# Mutating a minibinder against a tRNA_anti-like protein

The starting design is a 91-residue minibinder with two helices. Its target is tRNA_anti-like, from a Saprospiraceae bacterium, possibly one domain of a larger protein.

Target: MKKYYLGISLIIFCIAGFYVYSTYNKPHKNLLNQKAEFVVKPDEWILEFDTDEVKALNKYLNKIVEVEATLLDVQTIENKTLWTLKTGSELVNIQCEMDPRFIKDAMKHAKKGERVRIQGLCSGKLMDIVLSQVVCLN

Starting design: NHSGGSLLEQIKEEIREIIESLEIIIKIIEIIIEILEEISKILKEMAEEEKDGGEKERLEQQFDQTINRIIVLKWPDGALKRMIKVLREQL

The two are predicted to dock like this:
């Protein structure tokens, strides 16, 4: 029973953290014409987080990151479009909140199973890596 | 108890307990998502009926924030399900 109370406490803490994070997140930049500060390969990027999560967060948080990966899923919730990119890991995907200003052009390339090259602001990683203001580069 | 299970069987039992804990977490997340989806529906209807421009804008902002919260919860929901799938493959 003690381990269930600890697990439930961790859930509540994580949910509270997500709630605060989603309320505080403010996308501010037009990324279409900005050069990425980092160009990463998905598996190497995940390894950086696995090796030292705090160091990886300090390096990438709020930085423009370019990545090429396979498009796994496209989901639309109200007026927000989300792309999920596959990595070499079964546990970690890259979740992309697409920039609505450029969504029509991005959707020309939104074929599941195809490789896409995108860039966005790294919002962090809890389990999946999260990018915001994402634009498709080709 | 068990048969003086090998180290492998002890590890498998720990994996089963982790899976059970993750399933509880997933159920809680999904309940919260359902609640937020109902709240978003109410906020959308209230904003559509509201005639005061300032109050309408406030309601629309609350709707957008609620949608963002749903999205933020859907990502861990999916990630935990993938983790369970991987863990079950070890059994």
């Amino acid at each position: 029973m003690k381990k269930y109370y600890l697990g439930i406490s961790l859930i509540i803490f994580c949910i509270a953290g997500f709630y605060v994070y989603s309320t505080y997140n403010k996308p501010h930049k037009n990324l279409l014409n900005q050069k990425a500060e980092f160009v990463v390969k998905p598996d190497e990027w995940i390894l950086e987080f696995d090796t030292d999560e705090v160091k990886a967060l300090n390096k990438y948080l709020n930085k423009i990151v370019e990545v090429e990966a396979t498009l796994l899923d496209v989901q639309t919730i109200e007026n927000k479009t989300l792309w999920t990119l596959k990595t070499g890991s079964e546990l970690v995907n890259i979740q992309c909140e697409m920039d609505p200003r450029f969504i029509k052009d991005a959707m020309k390339h939104a074929k599941k199973g195809e490789r896409v090259r995108i860039q966005g602001l790294c919002s962090g990683k809890l389990m999946d890596i999260v990018l915001s203001q994402v634009v498709c580069l080709n | 108890n068990h048969s003086g299970g090998s180290l492998l069987e002890q590890i498998k039992e720990e994996i089963r307990e982790i899976i059970e804990s993750l399933e509880i977490i997933i159920k809680i997340i999904e309940i919260i998502i359902e609640i937020l989806e109902e709240i978003s529906k109410i906020l959308k209807e209230m904003a559509e009926e509201e005639k005061d421009g300032g109050e309408k804008e406030r309601l629309e902002q609350q709707f957008d924030q609620t949608i963002n919260r749903i999205i933020v919860l859907k990502w861990p929901d999916g990630a935990l399900k993938r983790m369970i799938k991987v863990l079950r493959e070890q059994l």

The binder's second helix makes most of the contacts. Its Asp64, Ile67, Asn68 and Ile71 gather around target Lys80, Trp75 lies on target Gln95 and Val130, and Ala79 and Leu80 meet target Met127. From the first helix, Ile25 touches Ile11 in a largely hydrophobic target helix, and Lys44 pairs with target Glu78.

All structures and binding changes here come from computer modelling, not from measurement. Each variant is built on, and compared with, the best design so far.

## R82L and E89A

Binder Arg82 forms a salt bridge with target Asp128 and a hydrogen bond to the backbone of Leu91, while binder Glu89 sits near the like-charged target Glu90. What happens when both become nonpolar?

The variant is predicted to bind much more weakly, with no reliable placement on the target. Losing arginine's polar bonds is a plausible cause, but the mutations are not tested separately.

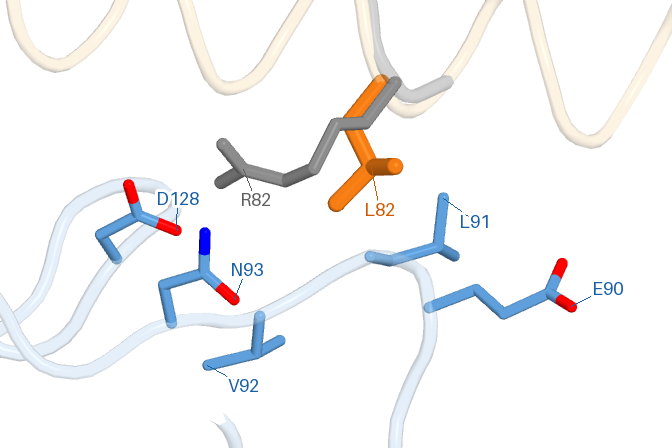
R82L laid onto the earlier design's pose near target Leu91 and Asp128, with the old side chain gray, the new one orange and target residues blue. Here and below, any dashes link polar atoms that lie close in one sampled model; the description keeps to bonds found in a majority of the models.

## K27E and N68E

Binder Lys27 has no steady contact, and Asn68 hydrogen-bonds to target Lys80. How does glutamate fare at both positions?

This variant is predicted to bind more tightly, and both mutations are kept. Glu27 still makes no lasting contact, while Glu68 packs against Lys80 and forms a salt bridge with it. That pairing may outweigh repulsion from nearby target Glu97, though K27E could also contribute.

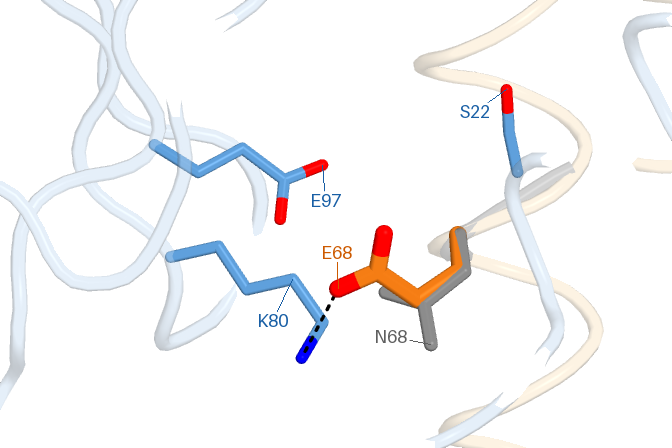
N68E with target Lys80 and Glu97.

## E17F and I25F

Binder Glu17 grazes target Tyr4, and Ile25 rests on target Ile11. What do two aromatic rings do here?

Predicted binding is far weaker, and the model finds no convincing pose. A ring may fit poorly where isoleucine sat, but either mutation could be responsible.

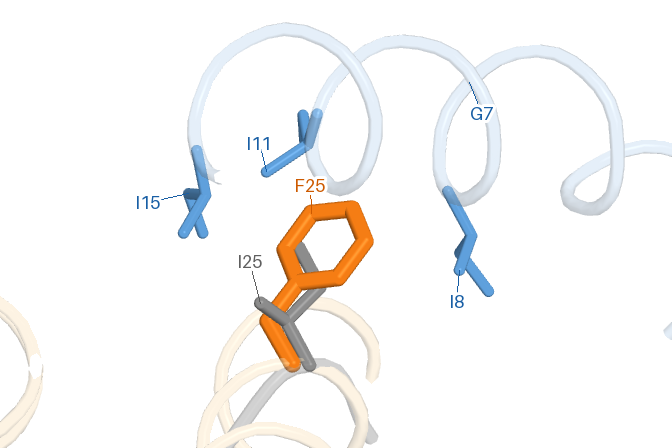
I25F laid onto the earlier design's pose, near target Ile8, Ile11 and Ile15.

## D64E

Binder Asp64 forms a salt bridge with target Lys80. What follows from lengthening it by one carbon?

The variant is predicted to bind more weakly. Glu64 keeps the bridge, so the contacts do not explain the loss; perhaps the shorter aspartate holds its charge in place more easily.

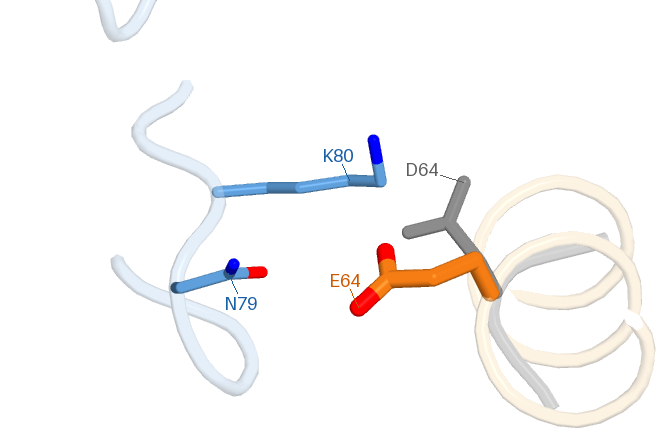
D64E with target Asn79 and Lys80.

## S21A and D64E

Binder Ser21 only brushes target Tyr4. How does alanine there combine with the same mutation of Asp64, the partner of target Lys80?

The pair is predicted to bind much more weakly. Ala21 packs on Tyr4, and Glu64 again bridges to Lys80. The drop exceeds that of D64E alone, implicating S21A in this combination, though the contacts show no reason.

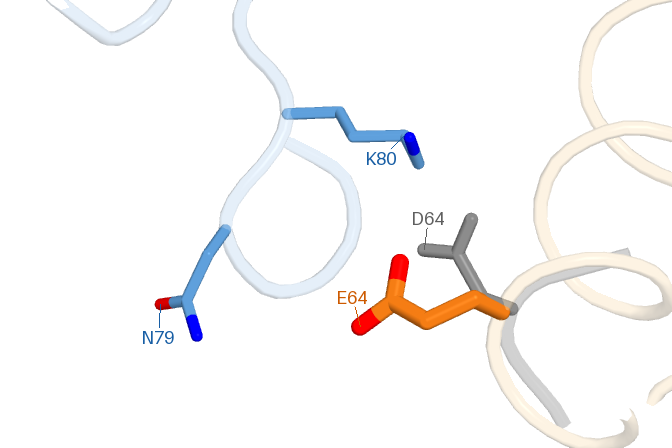
D64E in the double variant, with target Asn79 and Lys80.

## I28E

Binder Ile28 has no steady target contact. What does an acid do in its place?

The model predicts weaker binding. Yet Glu28 packs on and hydrogen-bonds to target Tyr5, and binder Leu22, Ile24 and Ile29 gain contacts with target Ile8, Tyr5 and Ile12, respectively. Placing a charge against this greasy helix may cost more than those contacts return.

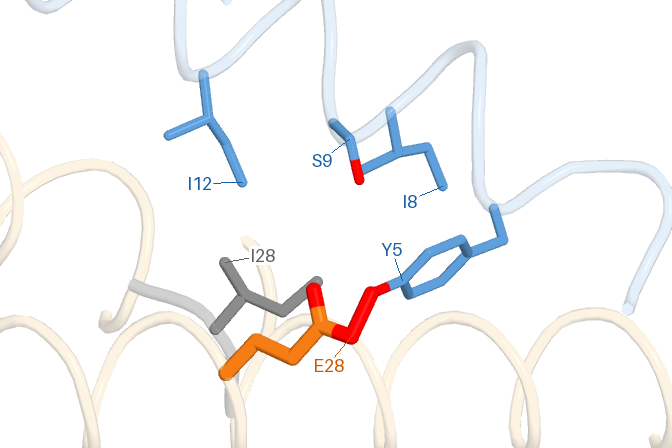
I28E with target Tyr5, Ile8, Ser9 and Ile12.

## I28K and E68H

Binder Ile28 lacks a regular partner, whereas Glu68 bridges to target Lys80. How do lysine and histidine compare?

They are predicted to bind far more weakly, leaving the pose uncertain. The variant both removes the acid facing Lys80 and puts a charge at position 28, and either could hurt.

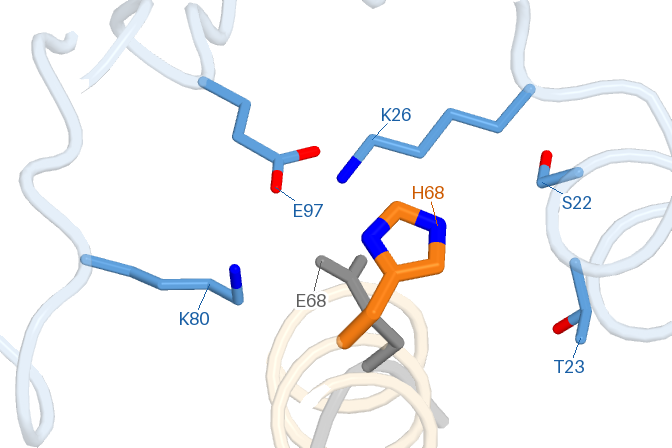
E68H with target Lys80 and Glu97.

## E68R and M83F

Binder Glu68 lies between target Lys80 and Glu97, and Met83 barely reaches target Leu91. What comes of reversing the charge at one and adding a ring at the other?

Much weaker binding is predicted, without a dependable pose. Arginine could in principle pair with Glu97, but it may be repelled by Lys80. The share due to Phe83 is unknown.

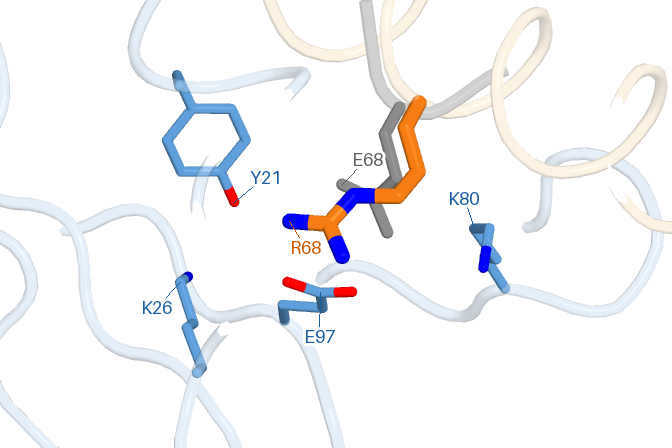
E68R with target Lys26, Lys80 and Glu97.

## E68W and L73V

Binder Glu68 pairs with target Lys80, and Leu73 packs on target Tyr19. What if the first grows and the second shrinks?

This variant is expected to bind much more weakly and has no well-defined pose. Tryptophan cannot make the salt bridge, and valine has less reach and suits a helix less well, so both are suspects.

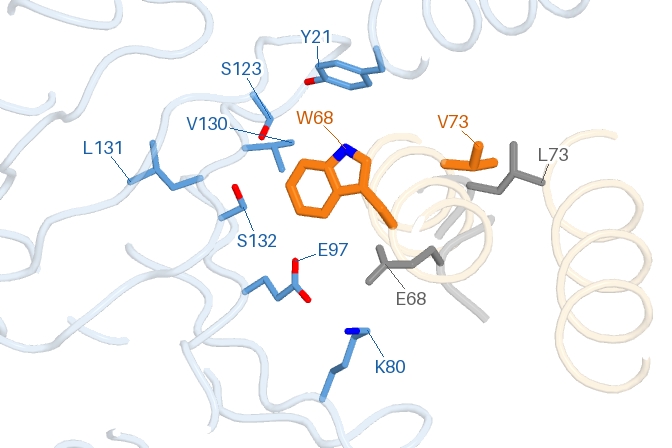
E68W and L73V, with target residues including Tyr21, Lys80, Glu97 and Val130.

## I25V

Binder Ile25 lies against target Ile11. How much does one methyl group matter?

A great deal: the variant is predicted to bind far more weakly, and its placement becomes unreliable. Isoleucine's extra reach may be needed to pack against the target helix or to support the binder's own fold.

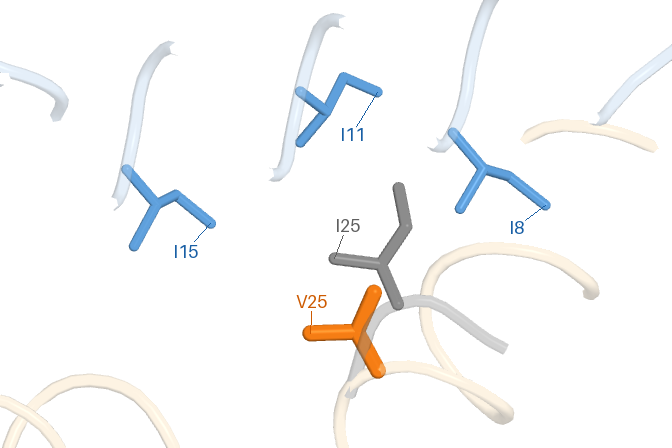
I25V laid onto the earlier design's pose, near target Ile8, Ile11 and Ile15.

## R69M

Binder Arg69 packs on target Tyr19 and hydrogen-bonds to it. What does methionine change?

The variant is predicted to bind more tightly and becomes the best design so far. The pose shifts: Met69 lies on target Ala16 and Gly17, binder Ile24 and Ile25 meet target Tyr5, and Ile28 meets target Ser9. Alanine and glycine leave a shallow nonpolar patch, which probably suits a flexible, uncharged side chain better than arginine.

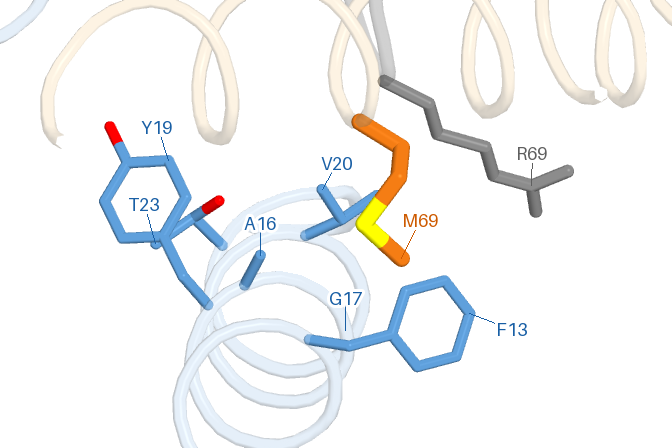
R69M with target Phe13, Ala16, Gly17 and Tyr19.

## L73V and R82S

Binder Leu73 now rests on target Phe13 and Ala16, and Arg82 still holds target Asp128 and the Leu91 backbone. What is the effect of shortening both?

Predicted binding weakens sharply, and no trustworthy pose emerges. Lost packing and lost polar bonds are both plausible causes, since neither position is mutated alone.

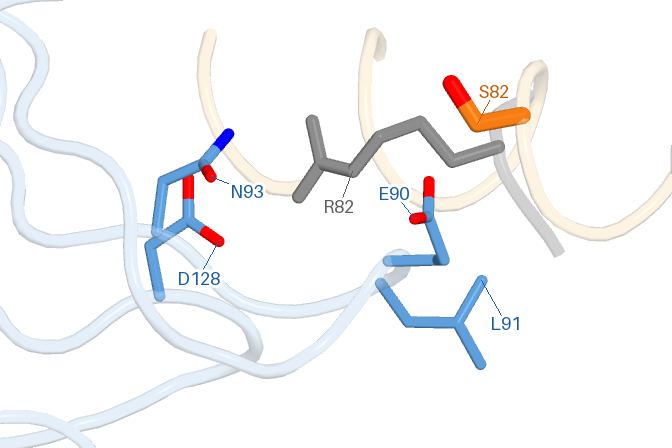
R82S with target Glu90, Leu91 and Asp128.

## E68L

Binder Glu68 touches target Val20 and bridges to Lys80, with target Glu97 close by. How does leucine do?

It is predicted to bind much more weakly, although Leu68 packs on target Tyr19, Val20, Thr23, Tyr24 and Lys80. This single mutation suggests that the salt bridge is worth more than broader packing, in keeping with the histidine, arginine and tryptophan variants.

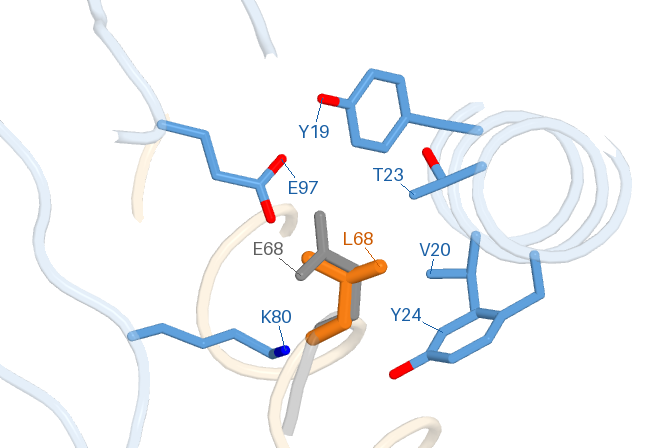
E68L with target Tyr19, Val20, Thr23, Tyr24 and Lys80.

## I24L and L80I

Binder Ile24 packs on target Tyr5, and binder Leu80 on target Met127. What happens when each becomes its isomer?

The result is weaker predicted binding. Both keep their partners, so the contacts offer no explanation, though altered branching may loosen the fit at either site.

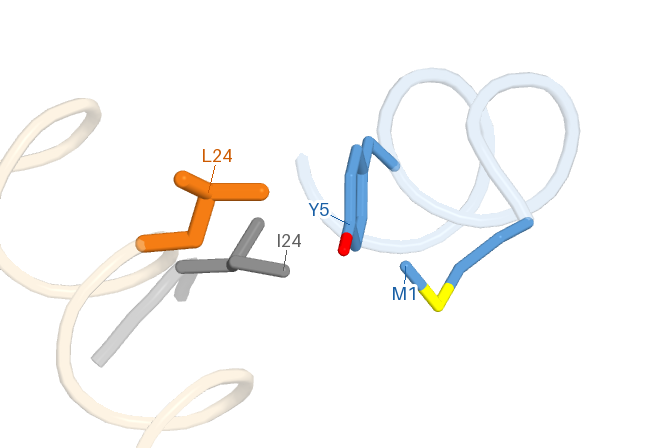
I24L with target Met1 and Tyr5.

## S21E and P76I

Binder Ser21 now packs on and hydrogen-bonds to target Tyr5, while Pro76 touches target Ile12. How do glutamate and isoleucine fare?

Together they are predicted to bind more tightly, and both are carried forward. Glu21 has no steady contact, and Ile76 stays on Ile12. Binder Glu68 gains packing on target Lys80, while Ile71 loses target Ile77. Replacing proline may steady the second helix and offer more nonpolar surface, but its effect cannot be separated from that of S21E.

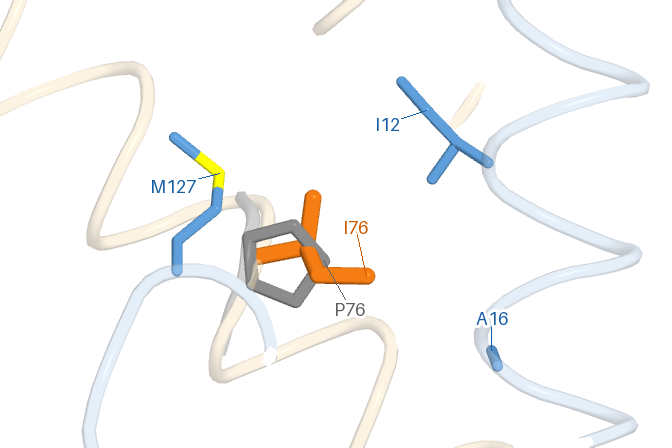
P76I with target Ile12, Ala16 and Met127.

## I24V and I67K

Binder Ile24 sits on target Tyr5, and Ile67 on target Glu78 and Lys80. What do valine and lysine bring?

The variant is predicted to bind far more weakly. Val24 keeps Tyr5, but Lys67 only skims target Ile77 and Glu78. Binder Trp75 gains target Glu97, while Gln65 and Lys74 lose target Val20 and Ile77, respectively. Lost packing and a positive charge near Lys80 may be the cause, although Val24 could share the blame.

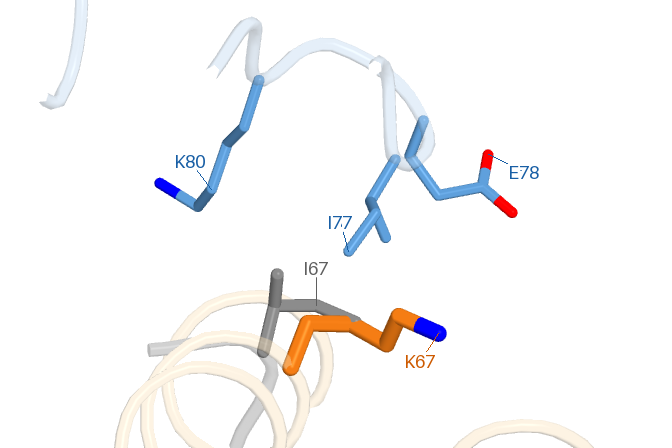
I67K with target Ile77, Glu78 and Lys80.

## W75L

Binder Trp75 packs on target Gln95 and Val130 and hydrogen-bonds to Gln95. What does leucine do here?

Binding is predicted to weaken. Leu75 still touches Gln95 but loses the hydrogen bond and Val130, suggesting that the indole's breadth and NH group are useful. Binder Gln65 and Met69 also lose contacts on the target helix, while Glu21 gains a hydrogen bond to target Tyr5 and Ile71 regains target Ile77.

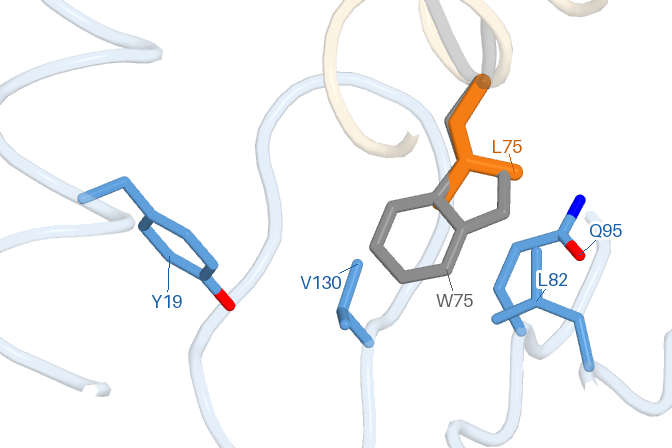
W75L with target Leu82, Gln95 and Val130.

## G5M and E89K

Binder Gly5, in a loop, has no steady contact, and Glu89 lies near target Glu90. What follows from enlarging the first and reversing the charge of the second?

Predicted binding stays about the same, and neither mutation is kept. Met5 finds no steady partner, while Lys89 forms a salt bridge with Glu90. Water may screen this peripheral pair, leaving it little value.

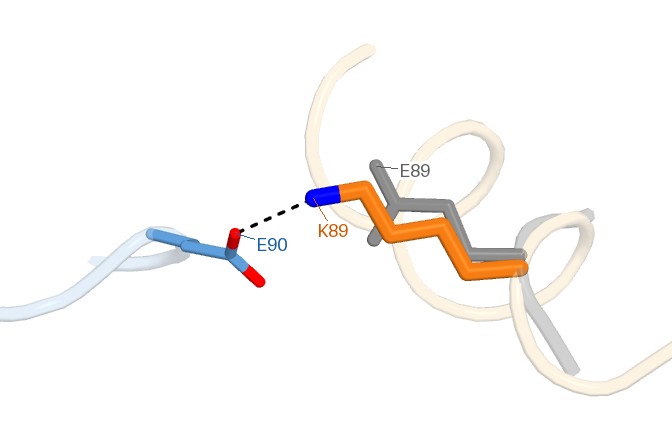
E89K with target Glu90.

## What this target wants from a binder

The best design overall carries S21E, K27E, N68E, R69M and P76I. It is predicted to bind much more tightly than the starting design, with a confidently modelled interface.

Final design: NHSGGSLLEQIKEEIREIIEELEIIIEIIEIIIEILEEISKILKEMAEEEKDGGEKERLEQQFDQTIEMIIVLKWIDGALKRMIKVLREQL

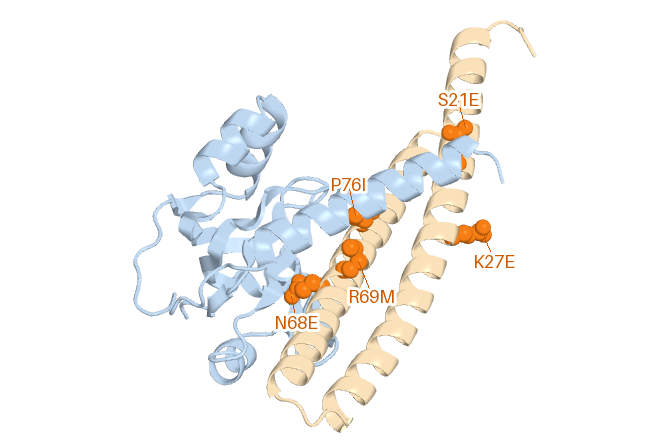
The whole final complex, with the target pale blue, the binder pale orange and side chains that differ from the start as orange spheres.

The predictions favor nonpolar side chains along the target's hydrophobic helix. Binder Ile24, Ile25, Ile28, Ile29, Ile32 and Ile76 cover the stretch from target Tyr5 to Phe13, while Met69, Val72 and Leu73 gather around target Ala16. Single mutations support isoleucine at 25 and methionine at 69.

Around target Lys80, the model favors acids, with aspartate at binder position 64 and glutamate at 68, beside the packing of Ile67 and Ile71. It prefers tryptophan at 75, against target Gln95 and Val130. Arg82 facing target Asp128 and Leu80 on target Met127 also seem worth keeping, though that evidence comes only from paired mutations.

The predictions argue against removing the acid at 68, placing a charge at 28 or 67, or trimming the hydrophobic side chains that meet the target. They also caution that a conservative swap can be costly, and that extra contacts need not mean tighter modelled binding.